Substitutions in a nanobody against a Pseudomonas DUF1851 domain-containing protein

Target, the DUF1851 domain-containing protein: MLHVFFKYVVEKHGTPDKSTPLNSHELQNIRQVFPENLVGFYQEYGRCVLRQGRLQMCHPMDLQKILKLVLKSDSDISHENSYAFAYFSFGDIYFYNNRYGCGSIELLTGKIFNNDLTSSAETSPLIGHTVFMPFSLSDESLDLTDHLGKALFKKATNKYGELNIGECFGFVPALGLGGEIRY

Starting nanobody binder, numbered sequentially along its chain: QVQLQESGGGLVQAGGSLRLSCAVSGSTISNYLMGWYRQAPGKQREFVASIFPGGGTDYRDSVKGRFTISRDNAKNTVYLQMNSLKPEDTAVYYCNAFDLDPRRGAGAYFYWGQGTQVTVSS

Modelled complex:
Amino acid sequence: MLHVFFKYVVEKHGTPDKSTPLNSHELQNIRQVFPENLVGFYQEYGRCVLRQGRLQMCHPMDLQKILKLVLKSDSDISHENSYAFAYFSFGDIYFYNNRYGCGSIELLTGKIFNNDLTSSAETSPLIGHTVFMPFSLSDESLDLTDHLGKALFKKATNKYGELNIGECFGFVPALGLGGEIRY
Amino acid sequence: QVQLQESGGGLVQAGGSLRLSCAVSGSTISNYLMGWYRQAPGKQREFVASIFPGGGTDYRDSVKGRFTISRDNAKNTVYLQMNSLKPEDTAVYYCNAFDLDPRRGAGAYFYWGQGTQVTVSS
Repeated sequence: MLHVFFKYVVEKHGTPDKSTPLNSHELQNIRQVFPENLVGFYQEYGRCVLRQGRLQMCHPMDLQKILKLVLKSDSDISHENSYAFAYFSFGDIYFYNNRYGCGSIELLTGKIFNNDLTSSAETSPLIGHTVFMPFSLSDESLDLTDHLGKALFKKATNKYGELNIGECFGFVPALGLGGEIRY
Repeated sequence: QVQLQESGGGLVQAGGSLRLSCAVSGSTISNYLMGWYRQAPGKQREFVASIFPGGGTDYRDSVKGRFTISRDNAKNTVYLQMNSLKPEDTAVYYCNAFDLDPRRGAGAYFYWGQGTQVTVSS
């Protein structure tokens, strides 16, 4: 069952534009590593494209190789305890760590951002609520701008068409996603 | 800079009521997940209630039906109405603001108030 905030997200932004159910093994993986509120979203929609391609849900194994490479040297965040669940149309990856909550990787810059809630508590809903963050972002926040400040998402979509599951735009390495790079 | 200031705590008899307020400055709260947490001496901070953009709420089971979280976006303030108070509700109550659109804000996603003491006597 969808969490009340995900119902709000769907009401505000619509249901996913495209979706593919997870198989039973993939769902078992999800239940082991994500908070219950996020599991409910996966159970309903699986891998999916949201907001005309601005955001996609993925299975953590889709991006595990990339997470391993980027988090390799981080002293506080381990790729073995970090699980990707979403990515931005231009390749930023959103991941969940049960100690630090949701973080993100800006692949264009190599920057890692995390919520740093210090310690995880099994009953702390704040850590589990951090997974809502990418779903609440404005269209402006789920976009890039050129040198003149002009938004790139609509320009890319108009030029190349809507993204399919596993695809993203630009120079960002999306090889772990199995999709075609378009720019 | 986002700052949170709690008020409305105090001493109250069991069965009584209090209303906590959390005034937020430095940003508007409309896209924030706002929440109340509490910490009794010698215990870890625990969730009490939260209110999402769009008005959805979550509650700790032990307070459900007794406590009501609400917000007034125009006043940039979040409230916790606490009814039927019990001695086990005694704690310092903290307001939390979680910025659900962090690309607008630099650096920090979470902000805590300094807390307000609630003491429920039997």

All structures and binding effects were computed, and none was tested by experiment.

1. The first variant had tyrosines in place of the binder's Phe52 and Asp58, both in CDR2. Phe52 had rested against the target's His3, Phe5, His129 and Phe132, and Asp58 had hydrogen-bonded to that same His3. The pair was a large predicted loss for binding. No reliable pose emerged, perhaps because the larger side chains crowded this patch, and the starting design remained the template.

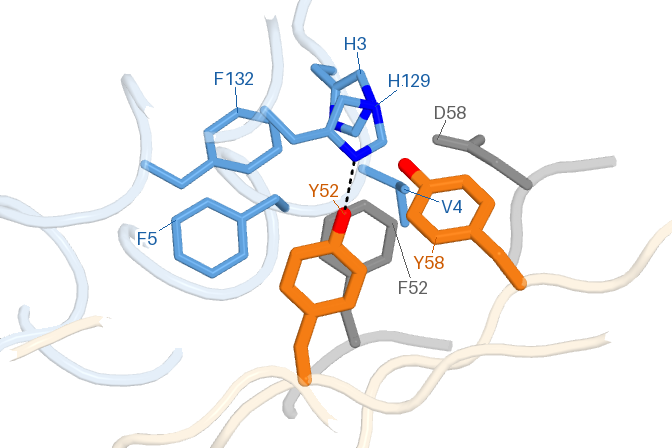
Tyrosines in place of Phe52 and Asp58 near target His3, Phe5, His129 and Phe132, with old side chains gray, new ones orange and target residues blue. Throughout, dashed lines are the polar contacts of just the one model drawn; a bond that most other predictions lack is treated as absent in the text.

2. In CDR3, leucine stood in place of Phe98 and asparagine in place of Tyr109. Phe98 had touched the target's Thr130 and Met133, and Tyr109 its Asn115. The binder's modeled hold was about unchanged, so the template stayed. Leu98 met the target's His129 and Thr130, while Asn109 only grazed its Asn115, suggesting that neither ring was essential here.

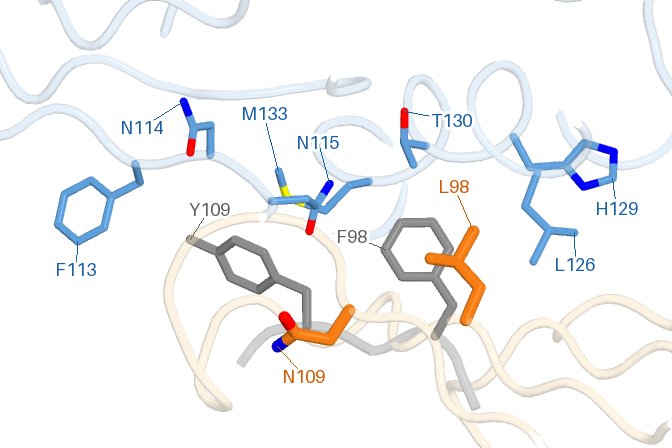
Leucine in place of Phe98 and asparagine in place of Tyr109, near target Asn115, His129, Thr130 and Met133.

3. CDR3 received asparagine in place of Asp101 and serine in place of Ala108. Asp101 had touched the target's Leu137 and hydrogen-bonded to its Ser141; Ala108 had no steady partner. The modeled complex appeared more stable, and this variant became the template. Asn101 kept both contacts and added a hydrogen bond to the backbone of target Ser138, while binder Arg104 gained a salt bridge to target Glu106. An amide can donate hydrogen bonds where a carboxylate cannot, which may have helped. Ser108 made no lasting contact, though its effect was not isolated.

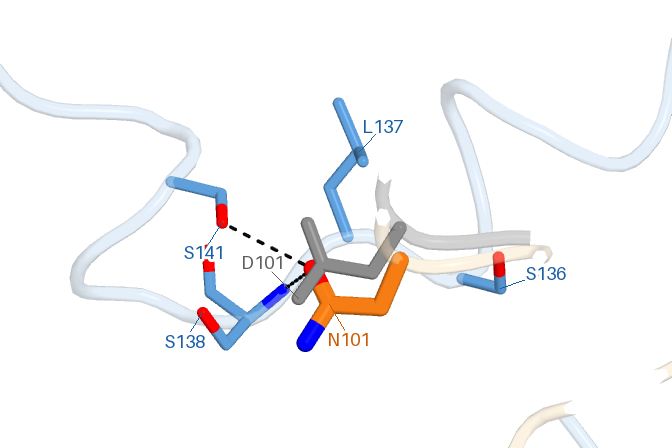
Asparagine in place of Asp101, near target Leu137, Ser138 and Ser141.

4. This variant had aspartate in place of Leu100 and valine in place of Tyr109, both in CDR3. Leu100 had nestled among the target's Phe5, Phe132 and Met133, and Tyr109 had touched its Asn115 and Met133. The predicted interaction lost much strength against the template. The binder could not be placed reliably, plausibly because burying a charge among nonpolar side chains is costly.

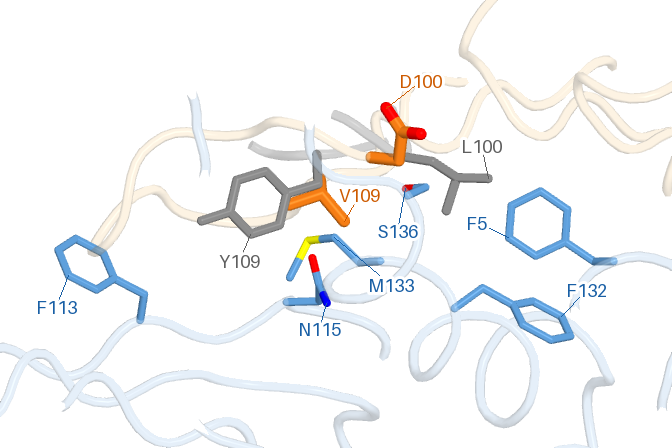
Aspartate in place of Leu100 and valine in place of Tyr109, overlaid on the template's pose near target Phe5, Asn115, Phe132 and Met133.

5. Tryptophan went in place of Asn96 and valine in place of Asp99, in CDR3. Asn96 had only brushed the target's Leu126, and Asp99 had no regular contact. The expected effect was much weaker binding. There was no dependable pose, and the old contacts did not explain the loss; these residues may have supported the loop's shape.

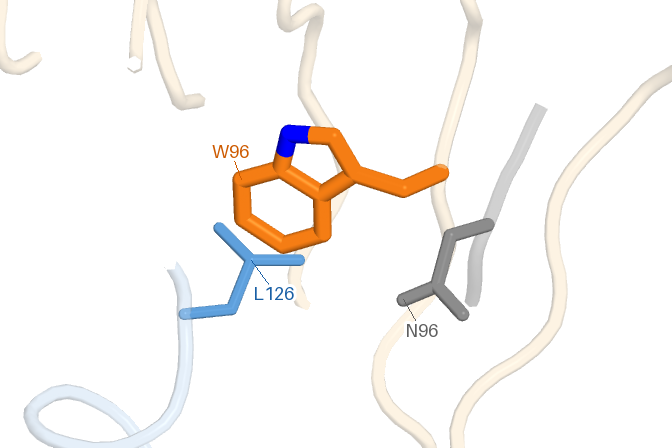
Tryptophan in place of Asn96, near target Leu126.

6. Proline in place of Phe52 in CDR2 came with aspartate in place of Asn101, a reversion in CDR3. Phe52 had touched the target's His3, Phe5, His129 and Phe132, and Asn101 had hydrogen-bonded to its Ser138 and Ser141. Together they were a predicted loss for binding. Pro52 reached only target Phe5, and Asp101 touched target Leu137 without either hydrogen bond. Reduced packing, the missing bonds or both could have been responsible.

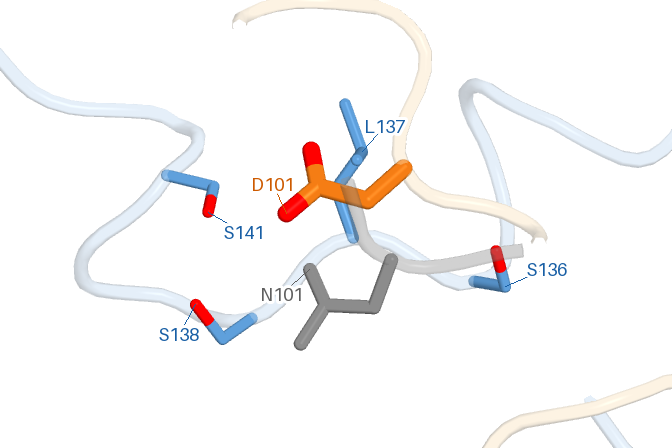
Aspartate in place of Asn101, near target Leu137, Ser138 and Ser141.

7. The binder took valine in place of Phe52 and, in CDR3, isoleucine in place of Pro102. Phe52 had occupied the aromatic patch just described, and Pro102 had lain against the target's Met133 and Leu137. The modeled hold tightened, and both substitutions entered the template. The binder shifted, bringing Val52 onto the target's Val4 and Tyr8, Ile102 onto its Asn115 and Met133, and framework Tyr37 onto its Pro125 and Leu126. The benefit probably reflected this new seating as a whole.

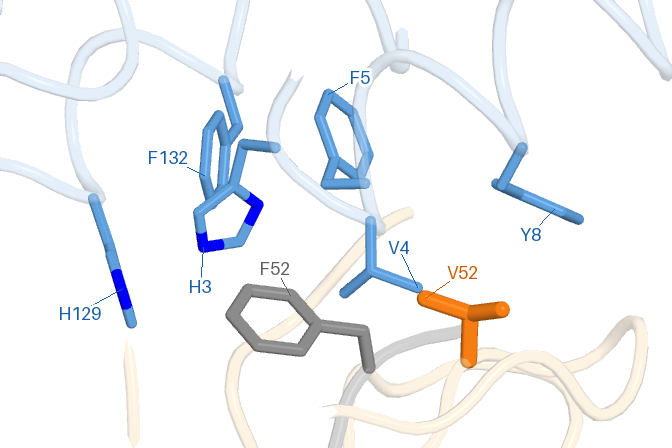
Valine in place of Phe52, near target Val4, Phe5, Tyr8 and Phe132.

8. Leucine in place of Val52 was paired with isoleucine in place of Leu100. Val52 had contacted the target's Val4 and Tyr8, and Leu100 its Phe5. The computed complex appeared far less stable than the template's. No clear pose was found. Both substitutions preserved nonpolar character, so side-chain shape probably mattered at one or both sites.

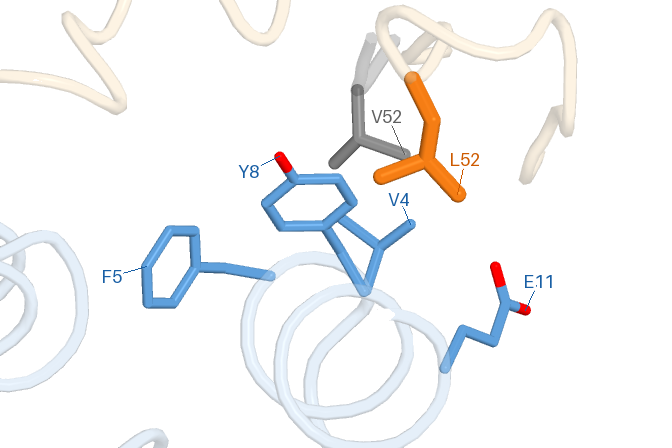
Leucine in place of Val52, near target Val4, Phe5 and Tyr8.

9. CDR3 carried isoleucine in place of Arg104 and valine in place of Phe110. Arg104 had formed salt bridges with the target's Asp92 and Glu106, and Phe110 had covered its Leu117, Thr118, Thr123 and Leu126. The predicted interaction roughly kept the strength of the template, which was retained. In a shifted pose, Ile104 lay against target residues including Tyr94, Phe113 and Met133, while Val110 kept only target Leu126. The new packing and a salt bridge from framework Arg45 to target Glu122 may have offset the losses.

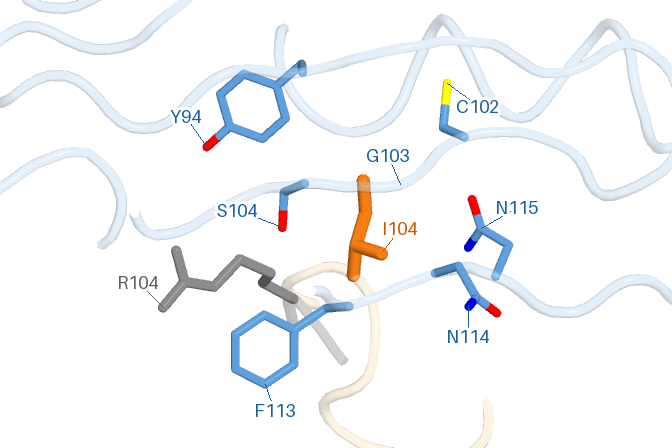
Isoleucine in place of Arg104, near target Tyr94, Cys102 and Phe113.

10. Leucine stood in place of Thr57 in CDR2, and lysine in place of Tyr109 in CDR3. Thr57 had grazed the target's Val4; Tyr109 had touched its Asn115, Thr130 and Met133 and hydrogen-bonded to its backbone at Cys102 and Asp116. Binding was expected to be neither much stronger nor weaker, and the template stayed. Leu57 remained marginal and Lys109 found no steady partner. New framework contacts, from Gln44 and Arg45 to the target's Ala121 and Glu122, possibly compensated.

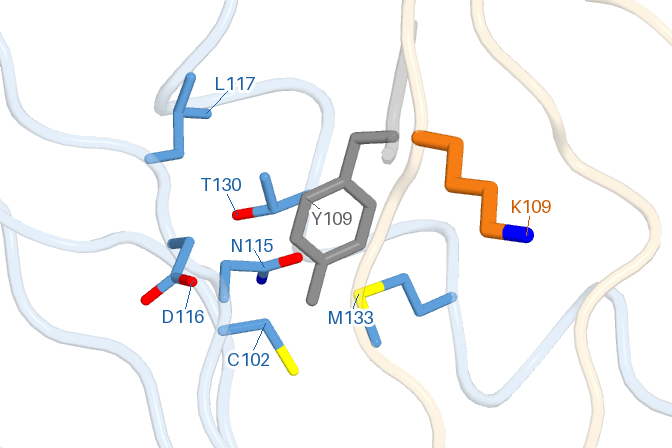
Lysine in place of Tyr109, near target Asn115, Asp116, Thr130 and Met133.

11. This variant had threonine in place of Val52 and glycine in place of Phe110. Val52 had touched the target's Val4 and Tyr8, and Phe110 its surface around Leu117 and Leu126. The combination was a computed loss for binding. Thr52 kept only target Val4, and Gly110 made no stable contact. Lost nonpolar packing at either position was a likely cause.

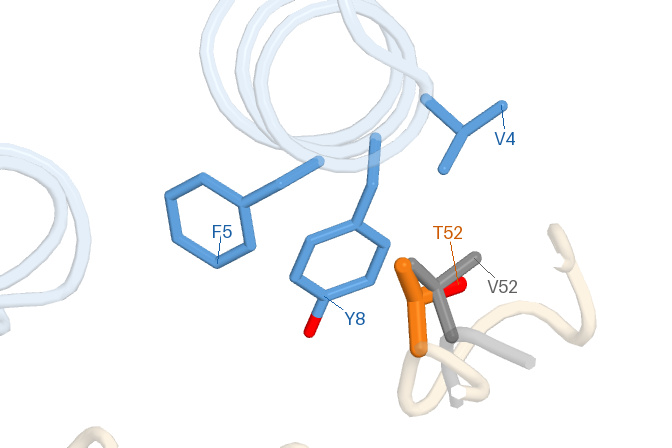
Threonine in place of Val52, near target Val4, Phe5 and Tyr8.

12. CDR3 took asparagine in place of Arg104 and arginine in place of Ser108. Arg104 had paired with the target's Asp92 and Glu106, while Ser108 had just reached its Asp116. The predicted hold was essentially unchanged, and neither substitution was kept. The pose shifted, with Asn104 hydrogen-bonding to the target's Ser104 and touching its Phe113, and Arg108 left unengaged. The salt bridges thus seemed replaceable by other contacts.

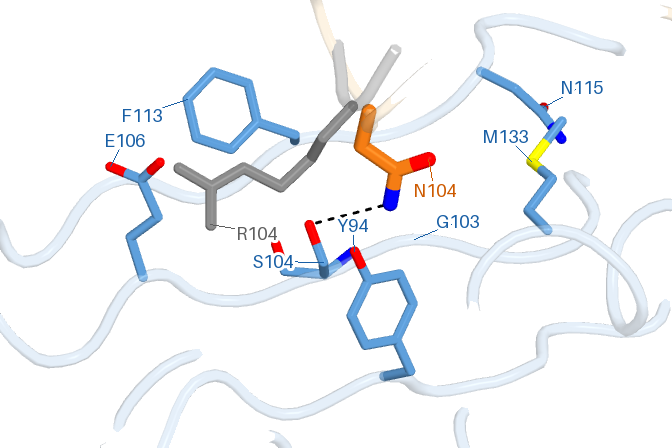
Asparagine in place of Arg104, near target Ser104, Glu106 and Phe113.

13. Serine in place of Gly56 in CDR2 accompanied leucine in place of Phe98 in CDR3. Gly56 had skimmed the target's Val4, and Phe98 had pressed against its His129, Thr130 and Phe132. The modeled complex appeared far less stable than the template's. Ser56 had no steady contact, Leu98 touched the target's Phe5 and Phe132, and binder Tyr37 left target Pro125. Because variant 2 had tolerated Leu98, the cause may have been the changed template or the loss of glycine's flexibility; the contacts did not settle it.

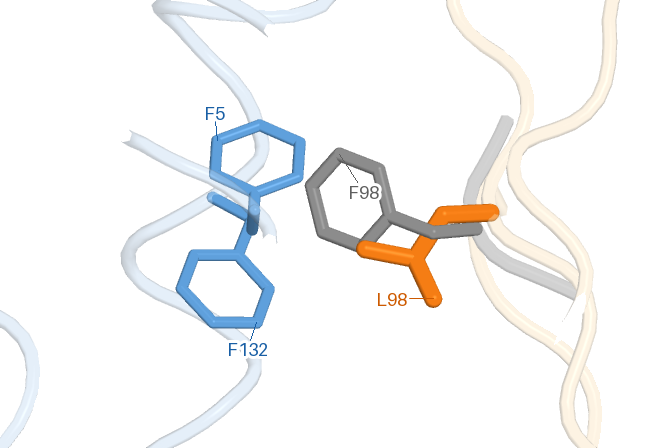
Leucine in place of Phe98, near target Phe5 and Phe132, with the template overlaid on the variant's pose.

14. The binder carried aspartate in place of Gly56 and tyrosine in place of Arg104. Gly56 had lightly touched the target's Val4, and Arg104 had bridged to its Asp92 and Glu106. The computed interaction kept about the strength of the template, which stayed. Tyr104 spread over target residues including Tyr94, Met133 and Pro134 and hydrogen-bonded to the backbone of target Thr130. This may have balanced repulsion between Asp56 and target Glu11. Glycine was apparently not indispensable at position 56.

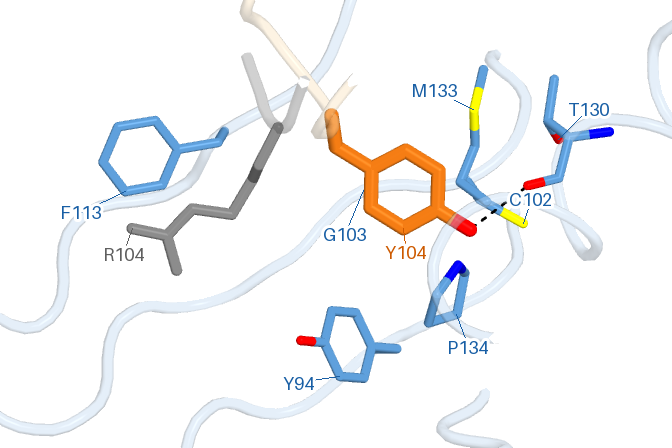
Tyrosine in place of Arg104, near target Tyr94, Thr130, Met133 and Pro134.

15. Glycine went in place of Ser50 in CDR2, and arginine in place of Leu100 in CDR3. Ser50 had scarcely met the target's Val4, whereas Leu100 had leaned on its Phe5. The predicted effect was much weaker binding. No trustworthy pose resulted. As in variants 4 and 8, losing leucine's fit was a plausible cause, although each included a second substitution.

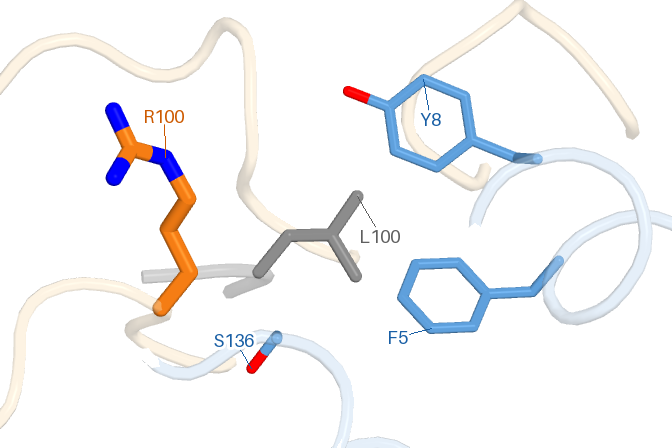
Arginine in place of Leu100, near target Phe5, Tyr8 and Ser136.

16. CDR3 had methionine in place of Phe98 and serine in place of Gly107. Phe98 had contacted the target's His129, Thr130 and Phe132, and the Gly107 backbone had hydrogen-bonded to its Asn115 and Asp116. The pair was a predicted gain for binding and was kept. Met98 touched target Phe132, Ser107 retained the backbone bond to target Asp116, and binder Phe110 now reached the target's His129 and Thr130. Flexible methionine may have made room for that ring, but serine's contribution could not be separated.

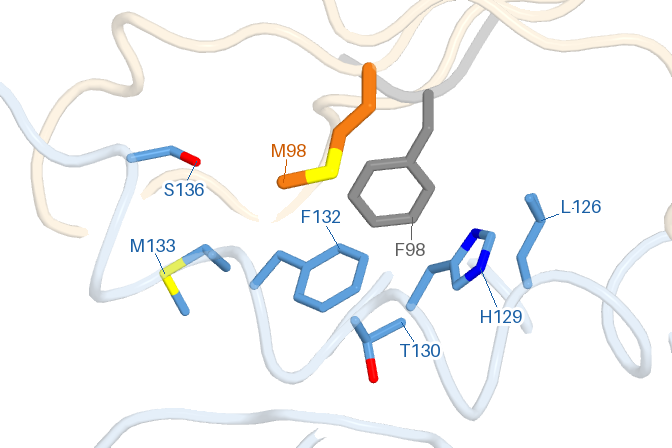
Methionine in place of Phe98, near target His129, Thr130 and Phe132.

Variant 16 was the best design overall and was predicted to bind far better than the start. It had acquired Val52, Met98, Asn101, Ile102, Ser107 and Ser108.

Final sequence: QVQLQESGGGLVQAGGSLRLSCAVSGSTISNYLMGWYRQAPGKQREFVASIVPGGGTDYRDSVKGRFTISRDNAKNTVYLQMNSLKPEDTAVYYCNAMDLNIRRGASSYFYWGQGTQVTVSS

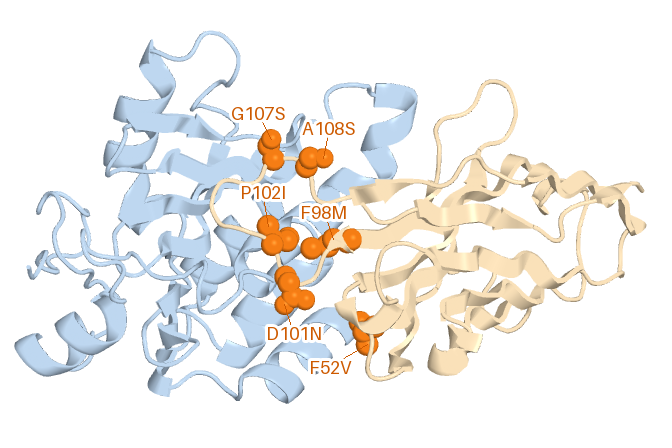
The final complex, with the target pale blue, the binder pale orange and side chains that differ from the start as orange spheres.

The predictions favored a binder that covered the target's helices with well-fitted nonpolar side chains. Binder Val52, Pro53 and Leu100 gathered around target Tyr8, Leu33 and Met98 met target Phe132, and Phe110 joined framework Tyr37, Phe47 and Trp112 along the target's Pro125 to Thr130. Valine at 52 was favored together with isoleucine at 102, which lay on target Met133 and Leu137, and methionine at 98 together with serine at 107.

Polar contacts completed the modeled interface: binder Asp58 with target His3, binder Arg104 with target Asp92 and Glu106, and the CDR3 backbone with target Asp116, Ser136 and Ser141. Neutral asparagine seemed preferable to aspartate at 101, while positions 104 and 109 accepted varied chemistry.

The predictions disfavored variants that replaced Leu100, stripped the side chain from 110, put tyrosines at 52 and 58, or made 96 and 99 hydrophobic, as well as those with proline, leucine or threonine at 52. All substitutions came in pairs, so each single-position preference remained an inference.